The target is a DNA-binding transcriptional regulator with an XRE-family helix-turn-helix domain. The site lies on its N-terminal residues and first helix, together with helix and loop residues nearer the C-terminus.

Target sequence: MKWTLEALRIAAGMTQEELASEFGVSTNTLAKLENDSSNIGMIMLKKYMFKFHVGFDDIFLGKKYENFVF

Starting nanobody (VHH) sequence: EVQLVESGGGLVQPGRSLTLSCAASGFTAIIYIDGWYRQAPGKQRELVAAILGDYTISADSVKGRFTISRDNAKNSIYLQMNSLRPEDTALYYCARRQRIDGKWREPVWGQGTQVTVSS

Predicted complex (target, then binder):
């Protein structure tokens, strides 16, 4: 299972507010990306890759797994 | 009842290695984020490394020196610590987060194991 954006934050023990502050975005912007990362911009994607030391291929981009629960 | 028990800490000289172990019991989920965290005196607890399936992350300060792994058959999570430095001195905790009903639940924490790196 690849890392979702939410799973990366949770593994780091950070709140959405804390990570949003570190990335210089609103908490709402970060929450929307965690719910659906399909349209994540290059700048934000690079912030995740740099902070968490993951490659592009380690990250799942898309909607949350809500469609995959039943 | 879920439980995590760490072991393997101790006093070691700089440049040496240690392996920490975390024995998990009582968990019934199938998807976990497992991690090692550390807290030095007067500092906040920080992520050292975490694992989700076969994918891992680690802090900058330990990248290339520490490796997290998991053995599902033994219900155990490991931290291989190489090239230890005095600044790695801390109380090391393992934590497990379960994925239940499409949500990550609050972590279960172990009690911690002390690692002291000094000449």
């Amino acid at each position: 299972m690849k890392w979702t954006l939410e799973a990366l934050r949770i593994a780091a023990g950070m709140t959405q507010e804390e990570l949003a502050s570190e990335f210089g975005v609103s908490t709402n912007t970060l929450a929307k990306l965690e719910n659906d990362s399909s349209n994540i911009g290059m700048i934000m994607l690079k912030k995740y890759m740099f902070k968490f030391h993951v490659g592009f291929d380690d990250i799942f981009l898309g909607k949350k797994y809500e469609n995959f629960v039943f | 009842e879920v439980q995590l028990v760490e072991s393997g800490g101790g006093l070691v000289q700089p440049g040496r290695s240690l392996t920490l172990s975390c024995a998990a019991s009582g968990f019934t989920a199938i998807i976990y984020i497992d991690g090692w965290y550390r807290q030095a005196p007067g500092k906040q607890r920080e992520l050292v490394a975490a694992i989700l399936g076969d994918y891992t992350i680690s802090a900058d300060s330990v990248k290339g020196r520490f490796t997290i792994s998991r053995d599902n058959a033994k219900n155990s999570i490991y931290l291989q610590m190489n090239s230890l430095r005095p600044e790695d001195t801390a109380l090391y905790y393992c934590a497990r987060r379960q994925r239940i009903d499409g949500k990550w639940r609050e972590p279960v924490w172990g009690q911690g194991t002390q690692v002291t790196v000094s000449s």

Numbering runs sequentially along each chain and follows no antibody scheme. All structures and effects described here come from computation, with none measured by experiment. Each mutant is built on and compared with the current lead, initially the starting nanobody.

What does Y55S, in CDR2, do to the complex?

Prediction: It is predicted to stabilize the complex, and the mutant becomes the current lead. Tyr55 lies against the target's Met1, Lys2, Trp3 and Asp58. Serine keeps only Trp3 but forms a hydrogen bond to it, suggesting that a small polar group suits this spot better than a broad ring.

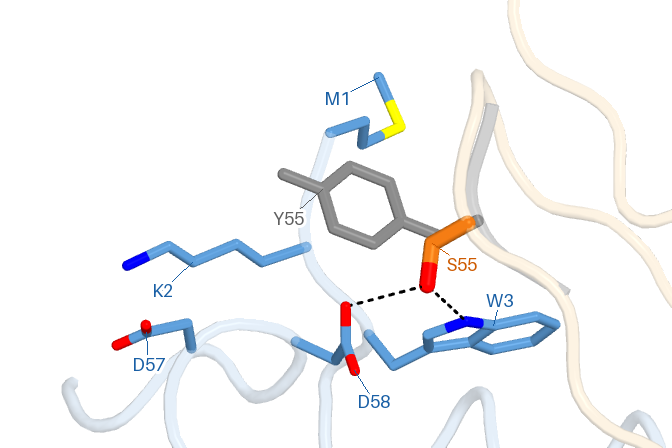
Y55S near target Met1, Lys2, Trp3 and Asp58, with the old side chain gray, the new one orange and target residues blue. Here and below, any dashes link polar atoms that lie close in one sampled model; the text goes by what most predictions agree on, which may be fewer bonds.

How does I30V, in CDR1, affect binding?

Prediction: Predicted binding is about the same, so the current lead stays. Ile30 only grazes the target's Phe70, and the shorter valine has no consistent partner. Little seems to depend on that contact.

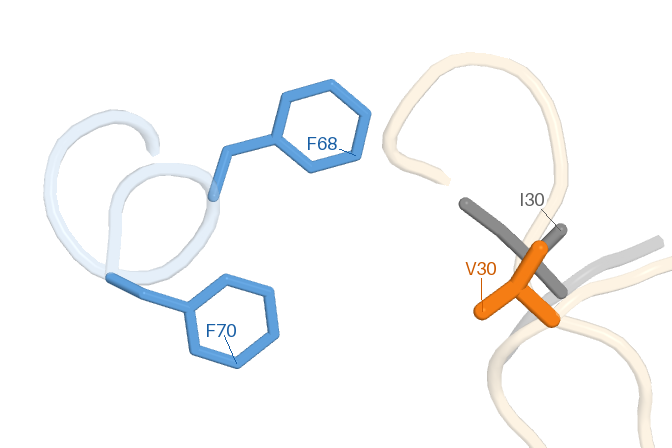
I30V beside target Phe68 and Phe70.

What follows from I33F/R99K/D101S, spanning CDR1 and CDR3?

Prediction: Predicted binding is far weaker, and the mutant cannot be placed reliably on the target. In the current lead, Ile33 nestles against target Trp3, Ala7 and Ala11, while Arg99 and Asp101 make little or no contact. Crowding by phenylalanine is plausible, though the edits are not separated.

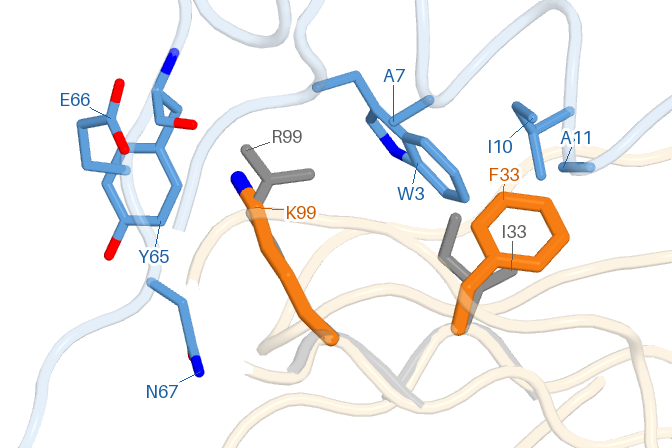
I33F and R99K overlaid on the current lead's pose, with target Trp3, Ala7, Ile10, Ala11 and Tyr65.

How does the CDR2 pair G53M/S55E fare?

Prediction: The pair is predicted to destabilize the complex. Both new side chains reach the target's Met1, but binder Ile31 and Leu52 lose their hold on it. Glu55 also lacks serine's hydrogen bond to target Trp3 and brings a negative charge near target Asp58. These costs may outweigh the added contacts.

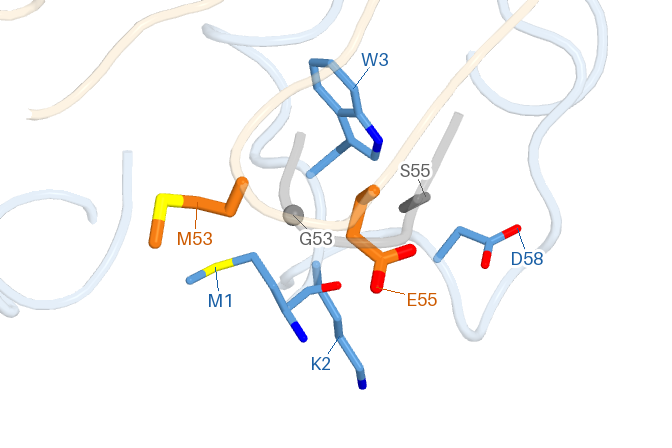
G53M and S55E with target Met1, Lys2, Trp3 and Asp58.

What happens with L52F/W104H, in CDR2 and CDR3?

Prediction: Predicted binding is much weaker, with no trustworthy arrangement of the complex. Leu52 normally covers target Met1 and Trp3, and Trp104 covers target Ala7 and Ile10. Phenylalanine adds bulk at one patch while histidine removes nonpolar surface at the other, and either could be responsible.

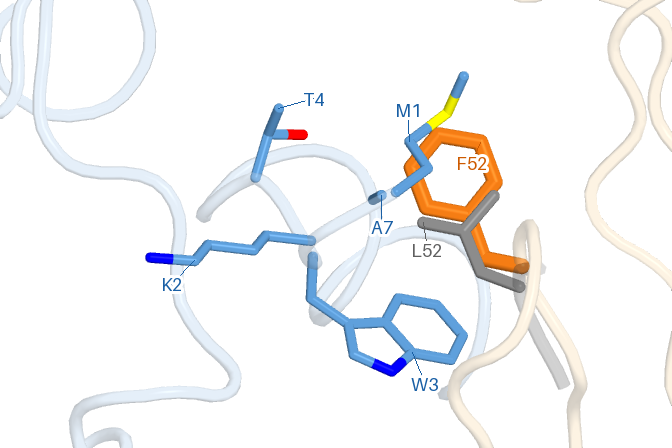
L52F near target Met1, Trp3, Thr4 and Ala7.

Does I51K/A59N, in CDR2, change binding?

Prediction: Predicted binding is essentially unchanged, and the edits are not kept. Before and after, binder position 51 merely brushes target Trp3, as position 59 does target His53. Such marginal contact may explain why more polar side chains are tolerated.

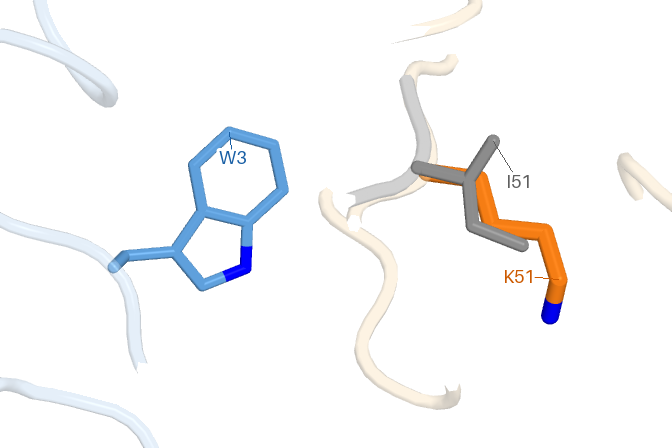
I51K beside target Trp3.

What is the effect of L52W/G53M/I57L, all in CDR2?

Prediction: These edits are predicted to destabilize the complex severely, leaving its geometry uncertain. Binder Leu52 and Ile57 both rest on the target's Trp3, and Ile57 also meets its Leu8 and Phe52. Adding bulk at 52 and 53 while moving the branch point at 57 probably disrupts a close fit.

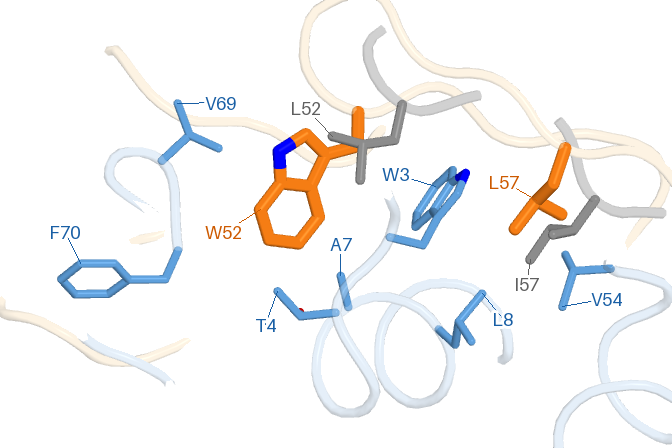
L52W and I57L with target Trp3, Ala7, Leu8 and Val54.

Where does I33N/D101S rank against the current lead?

Prediction: Its predicted binding is far weaker, and no dependable binding mode emerges. Binder Asp101 has no steady partner, so suspicion falls on position 33. Asparagine there would put a polar amide against target Trp3, Ala7 and Ala11, a largely nonpolar patch that offers little in return for shedding water.

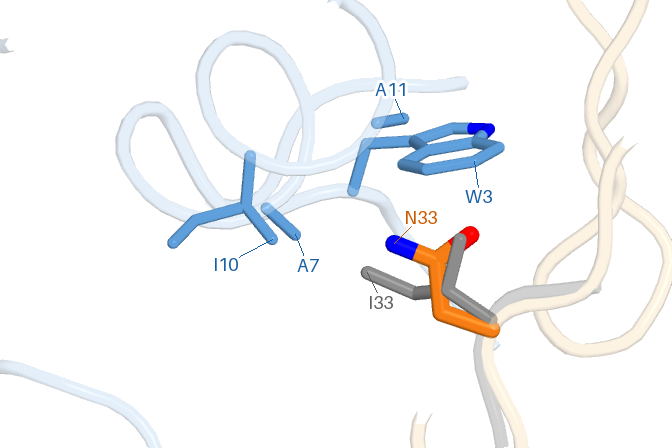
I33N overlaid on the current lead's pose, with target Trp3, Ala7, Ile10 and Ala11.

What do the glycines of S55G/R97G do in CDR2 and CDR3?

Prediction: They make predicted binding weaker. Ser55 gives up its hydrogen bond to target Trp3, and Arg97 gives up both packing against target Ile10 and a hydrogen bond to its backbone. Either loss could matter, as could the added flexibility.

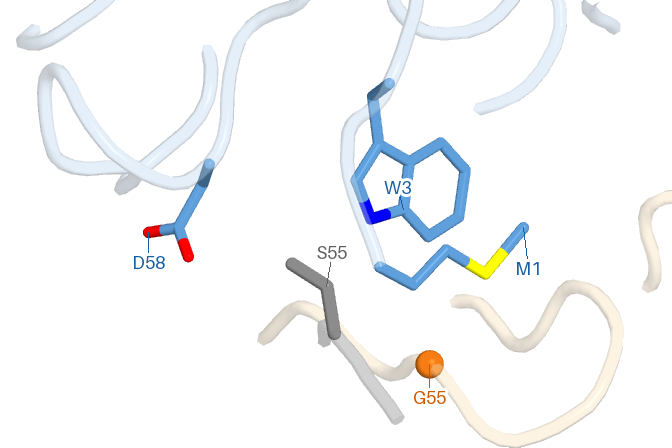
S55G near target Met1, Trp3 and Asp58.

How does the complex respond to I33N/L52I/R97K, with an edit in each CDR?

Prediction: The mutant is predicted to destabilize it greatly, and its own contacts cannot be read with confidence. The replaced residues cover target Met1, Trp3, Ala7, Ile10 and Ala11. Asn33 again accompanies a large loss, but the altered shape at 52 or the shorter reach of lysine at 97 may contribute.

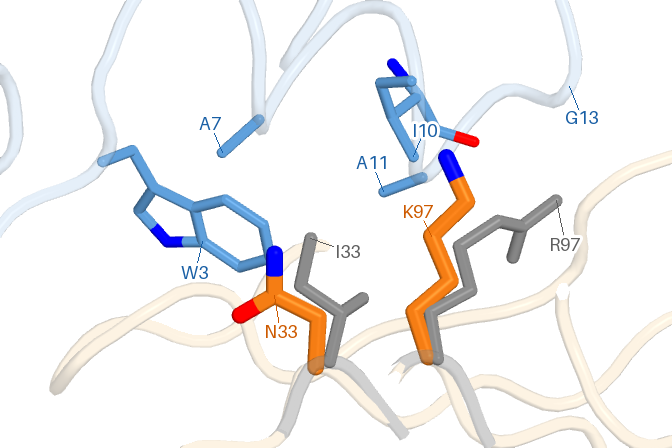
I33N and R97K overlaid on the current lead's pose, with target Trp3, Ala7, Ile10, Ala11 and Gly13.

What comes of Q98A/R99Y, in CDR3?

Prediction: Predicted binding is stronger, and this becomes the current lead. Arg99 only skims target Glu6, whereas Tyr99 settles against target Phe68. Binder Ile31 and Trp104 now meet Phe68 too, although Ser55 packs less against target Trp3. Binder position 98 has no steady contact either way, so the cluster around Phe68 is the likelier source of the gain.

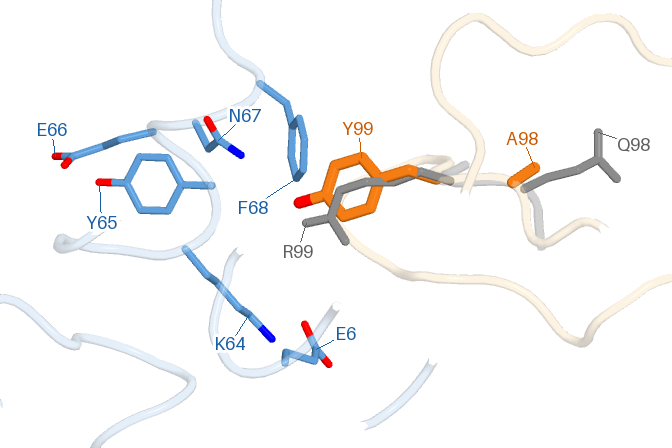
Q98A and R99Y with target Glu6, Lys64, Tyr65 and Phe68.

What does S55Y/R97K do in this background?

Prediction: It is predicted to destabilize the complex sharply, with no reliable placement of the nanobody. In the current lead, Ser55 hydrogen-bonds to target Trp3 and Asp58, and Arg97 to the backbone of target Ile10. Both sets of bonds are at risk. Still, the starting nanobody docks with Tyr55, so tyrosine alone may not explain so large a drop.

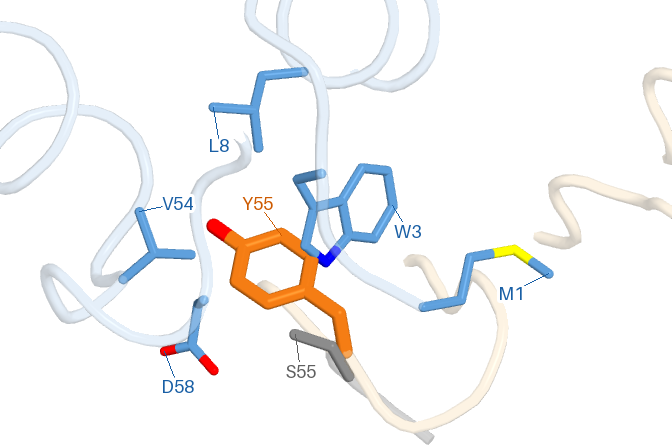
S55Y overlaid on the current lead's pose, with target Met1, Trp3, Leu8, Val54 and Asp58.

How does I31M/W104Y, in CDR1 and CDR3, compare?

Prediction: Here predicted binding is weaker. Met31 keeps target Met1 and Phe68 but loses Phe70. Tyr104 keeps target Ala7 and Ile10 but loses Glu6 and Phe68. A single ring seems unable to span what tryptophan does, though either edit may carry the cost.

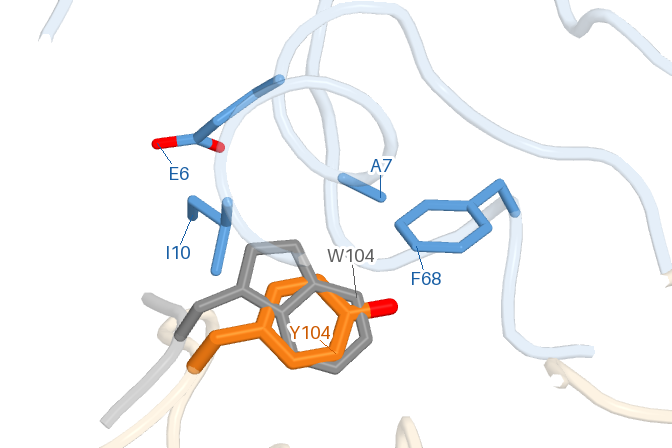
W104Y beside target Glu6, Ala7, Ile10 and Phe68.

What about W104H by itself?

Prediction: This edit alone makes predicted binding far weaker and leaves the docking uncertain. Trp104 bridges the target's Glu6, Ala7 and Ile10 to its Phe68, a surface that the smaller, more polar histidine probably cannot cover. The edit may therefore also account for the L52F/W104H result.

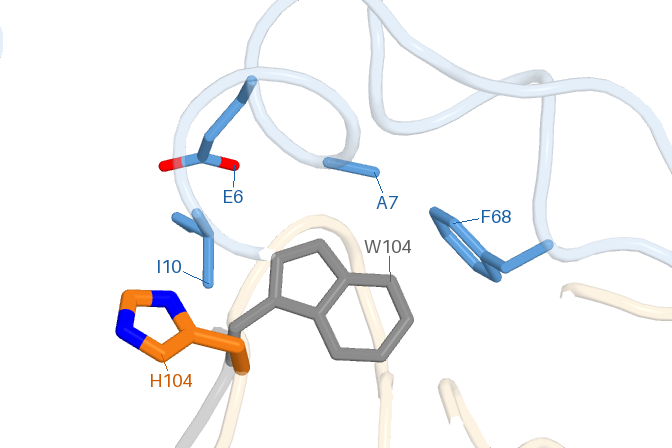
W104H beside target Glu6, Ala7, Ile10 and Phe68.

What is expected from I57W, in CDR2?

Prediction: Tryptophan is predicted to destabilize the complex greatly, and no convincing pose results. Ile57 fits among the target's Trp3, Leu8 and Val54. Since both side chains are hydrophobic, the likely problem is a lack of room for the indole.

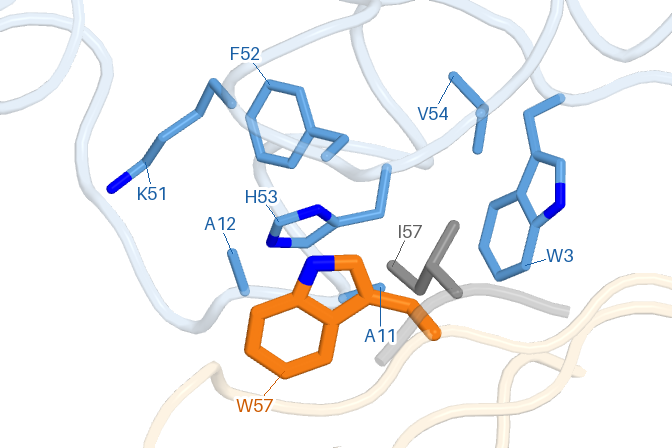
I57W with target Trp3, Phe52, His53 and Val54.

How does D54E/S58Y/R97I, across CDR2 and CDR3, turn out?

Prediction: Predicted binding is stronger, and all three edits pass into the current lead. Ile97 still lies against target Ile10 but lacks arginine's hydrogen bond to the backbone. Binder position 54 remains without a steady partner, and 58 still only grazes target Phe52 and His53. A nonpolar neighbor may suit Ile10, but the contacts do not clearly explain the gain.

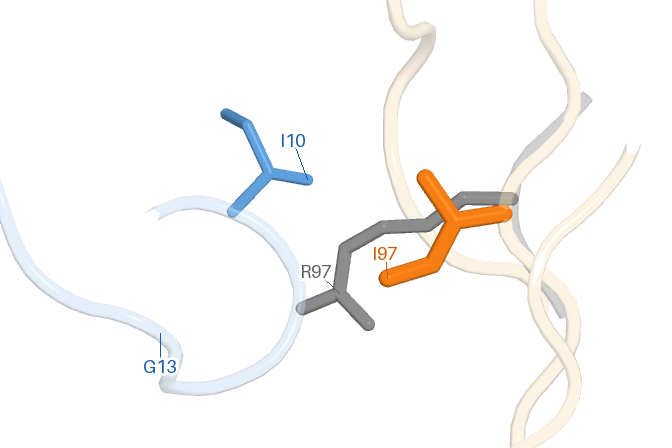
R97I near target Ile10 and Gly13.

What results from I33T/A50L/T56Y, in CDR1 and CDR2?

Prediction: Predicted binding is much weaker, and the modelled complex is too uncertain to interpret. Binder Ile33 and Ala50 both sit against target Trp3, with Thr56 at its fringe. Threonine at 33 offers less nonpolar surface, while the larger residues at 50 and 56 could crowd that ring.

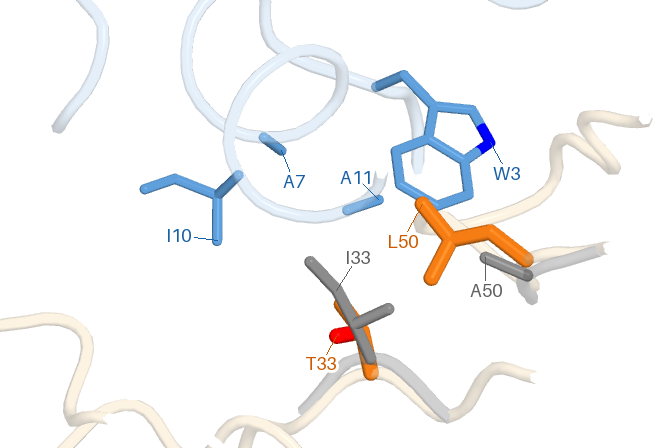
I33T and A50L overlaid on the current lead's pose, with target Trp3, Ala7, Ile10 and Ala11.

What does Y58S/Y99W, in CDR2 and CDR3, do to binding?

Prediction: The pair is predicted to stabilize the complex and is kept. Trp99 retains target Phe68 and extends to target Tyr65. Binder position 58 returns to serine with the same faint contacts, so the wider aromatic surface at 99 is the more probable cause.

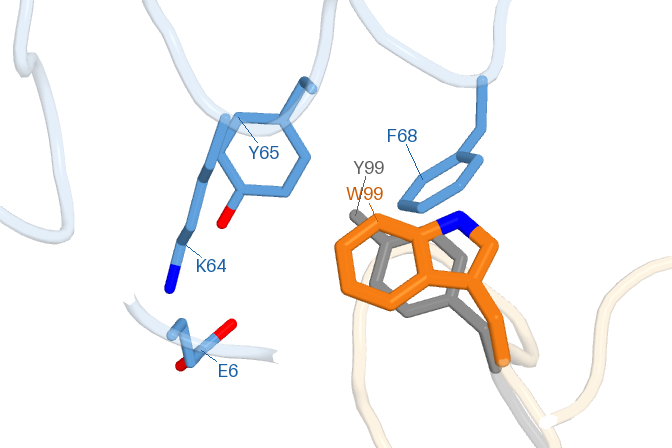
Y99W with target Glu6, Lys64, Tyr65 and Phe68.

This last mutant ranks best overall. It differs from the start by D54E/Y55S/R97I/Q98A/R99W, its predicted binding is far stronger, and its interface is modelled with confidence.

Final nanobody sequence: EVQLVESGGGLVQPGRSLTLSCAASGFTAIIYIDGWYRQAPGKQRELVAAILGESTISADSVKGRFTISRDNAKNSIYLQMNSLRPEDTALYYCARIAWIDGKWREPVWGQGTQVTVSS

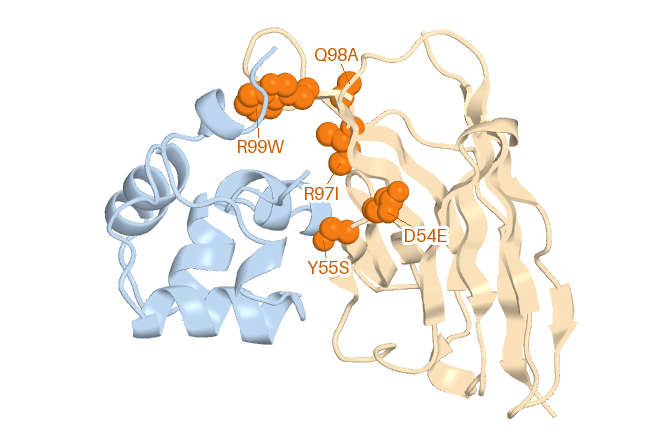
The whole final complex, with the target pale blue, the binder pale orange and side chains that differ from the start as orange spheres.

The predictions favor a binder that surrounds the target's Trp3 and adjoining helix with medium-sized aliphatic side chains: Ile33, Leu52 and Ile57. Beside them, a small hydrogen-bonding Ser55 is preferred. In CDR3 they favor broad aromatics, with Trp104 linking the target's first helix to its Phe68, and Trp99 covering its Tyr65 and Phe68. Binder Ile31 joins that cluster, while Ile97 meets target Ile10 without needing a hydrogen bond. The framework adds contacts that no mutant tests directly: Tyr37 and Leu47 at target Ala11, and Asp60 and Lys63 at target His53.

The clearest edits to avoid in the binder are histidine at 104 and tryptophan at 57, each predicted to be very costly alone. Combined edits argue more tentatively against polar or aromatic residues at 33, aromatics at 52, lysine at 97, glycines at 55 and 97, and a negative charge at 55 next to the target's Asp58.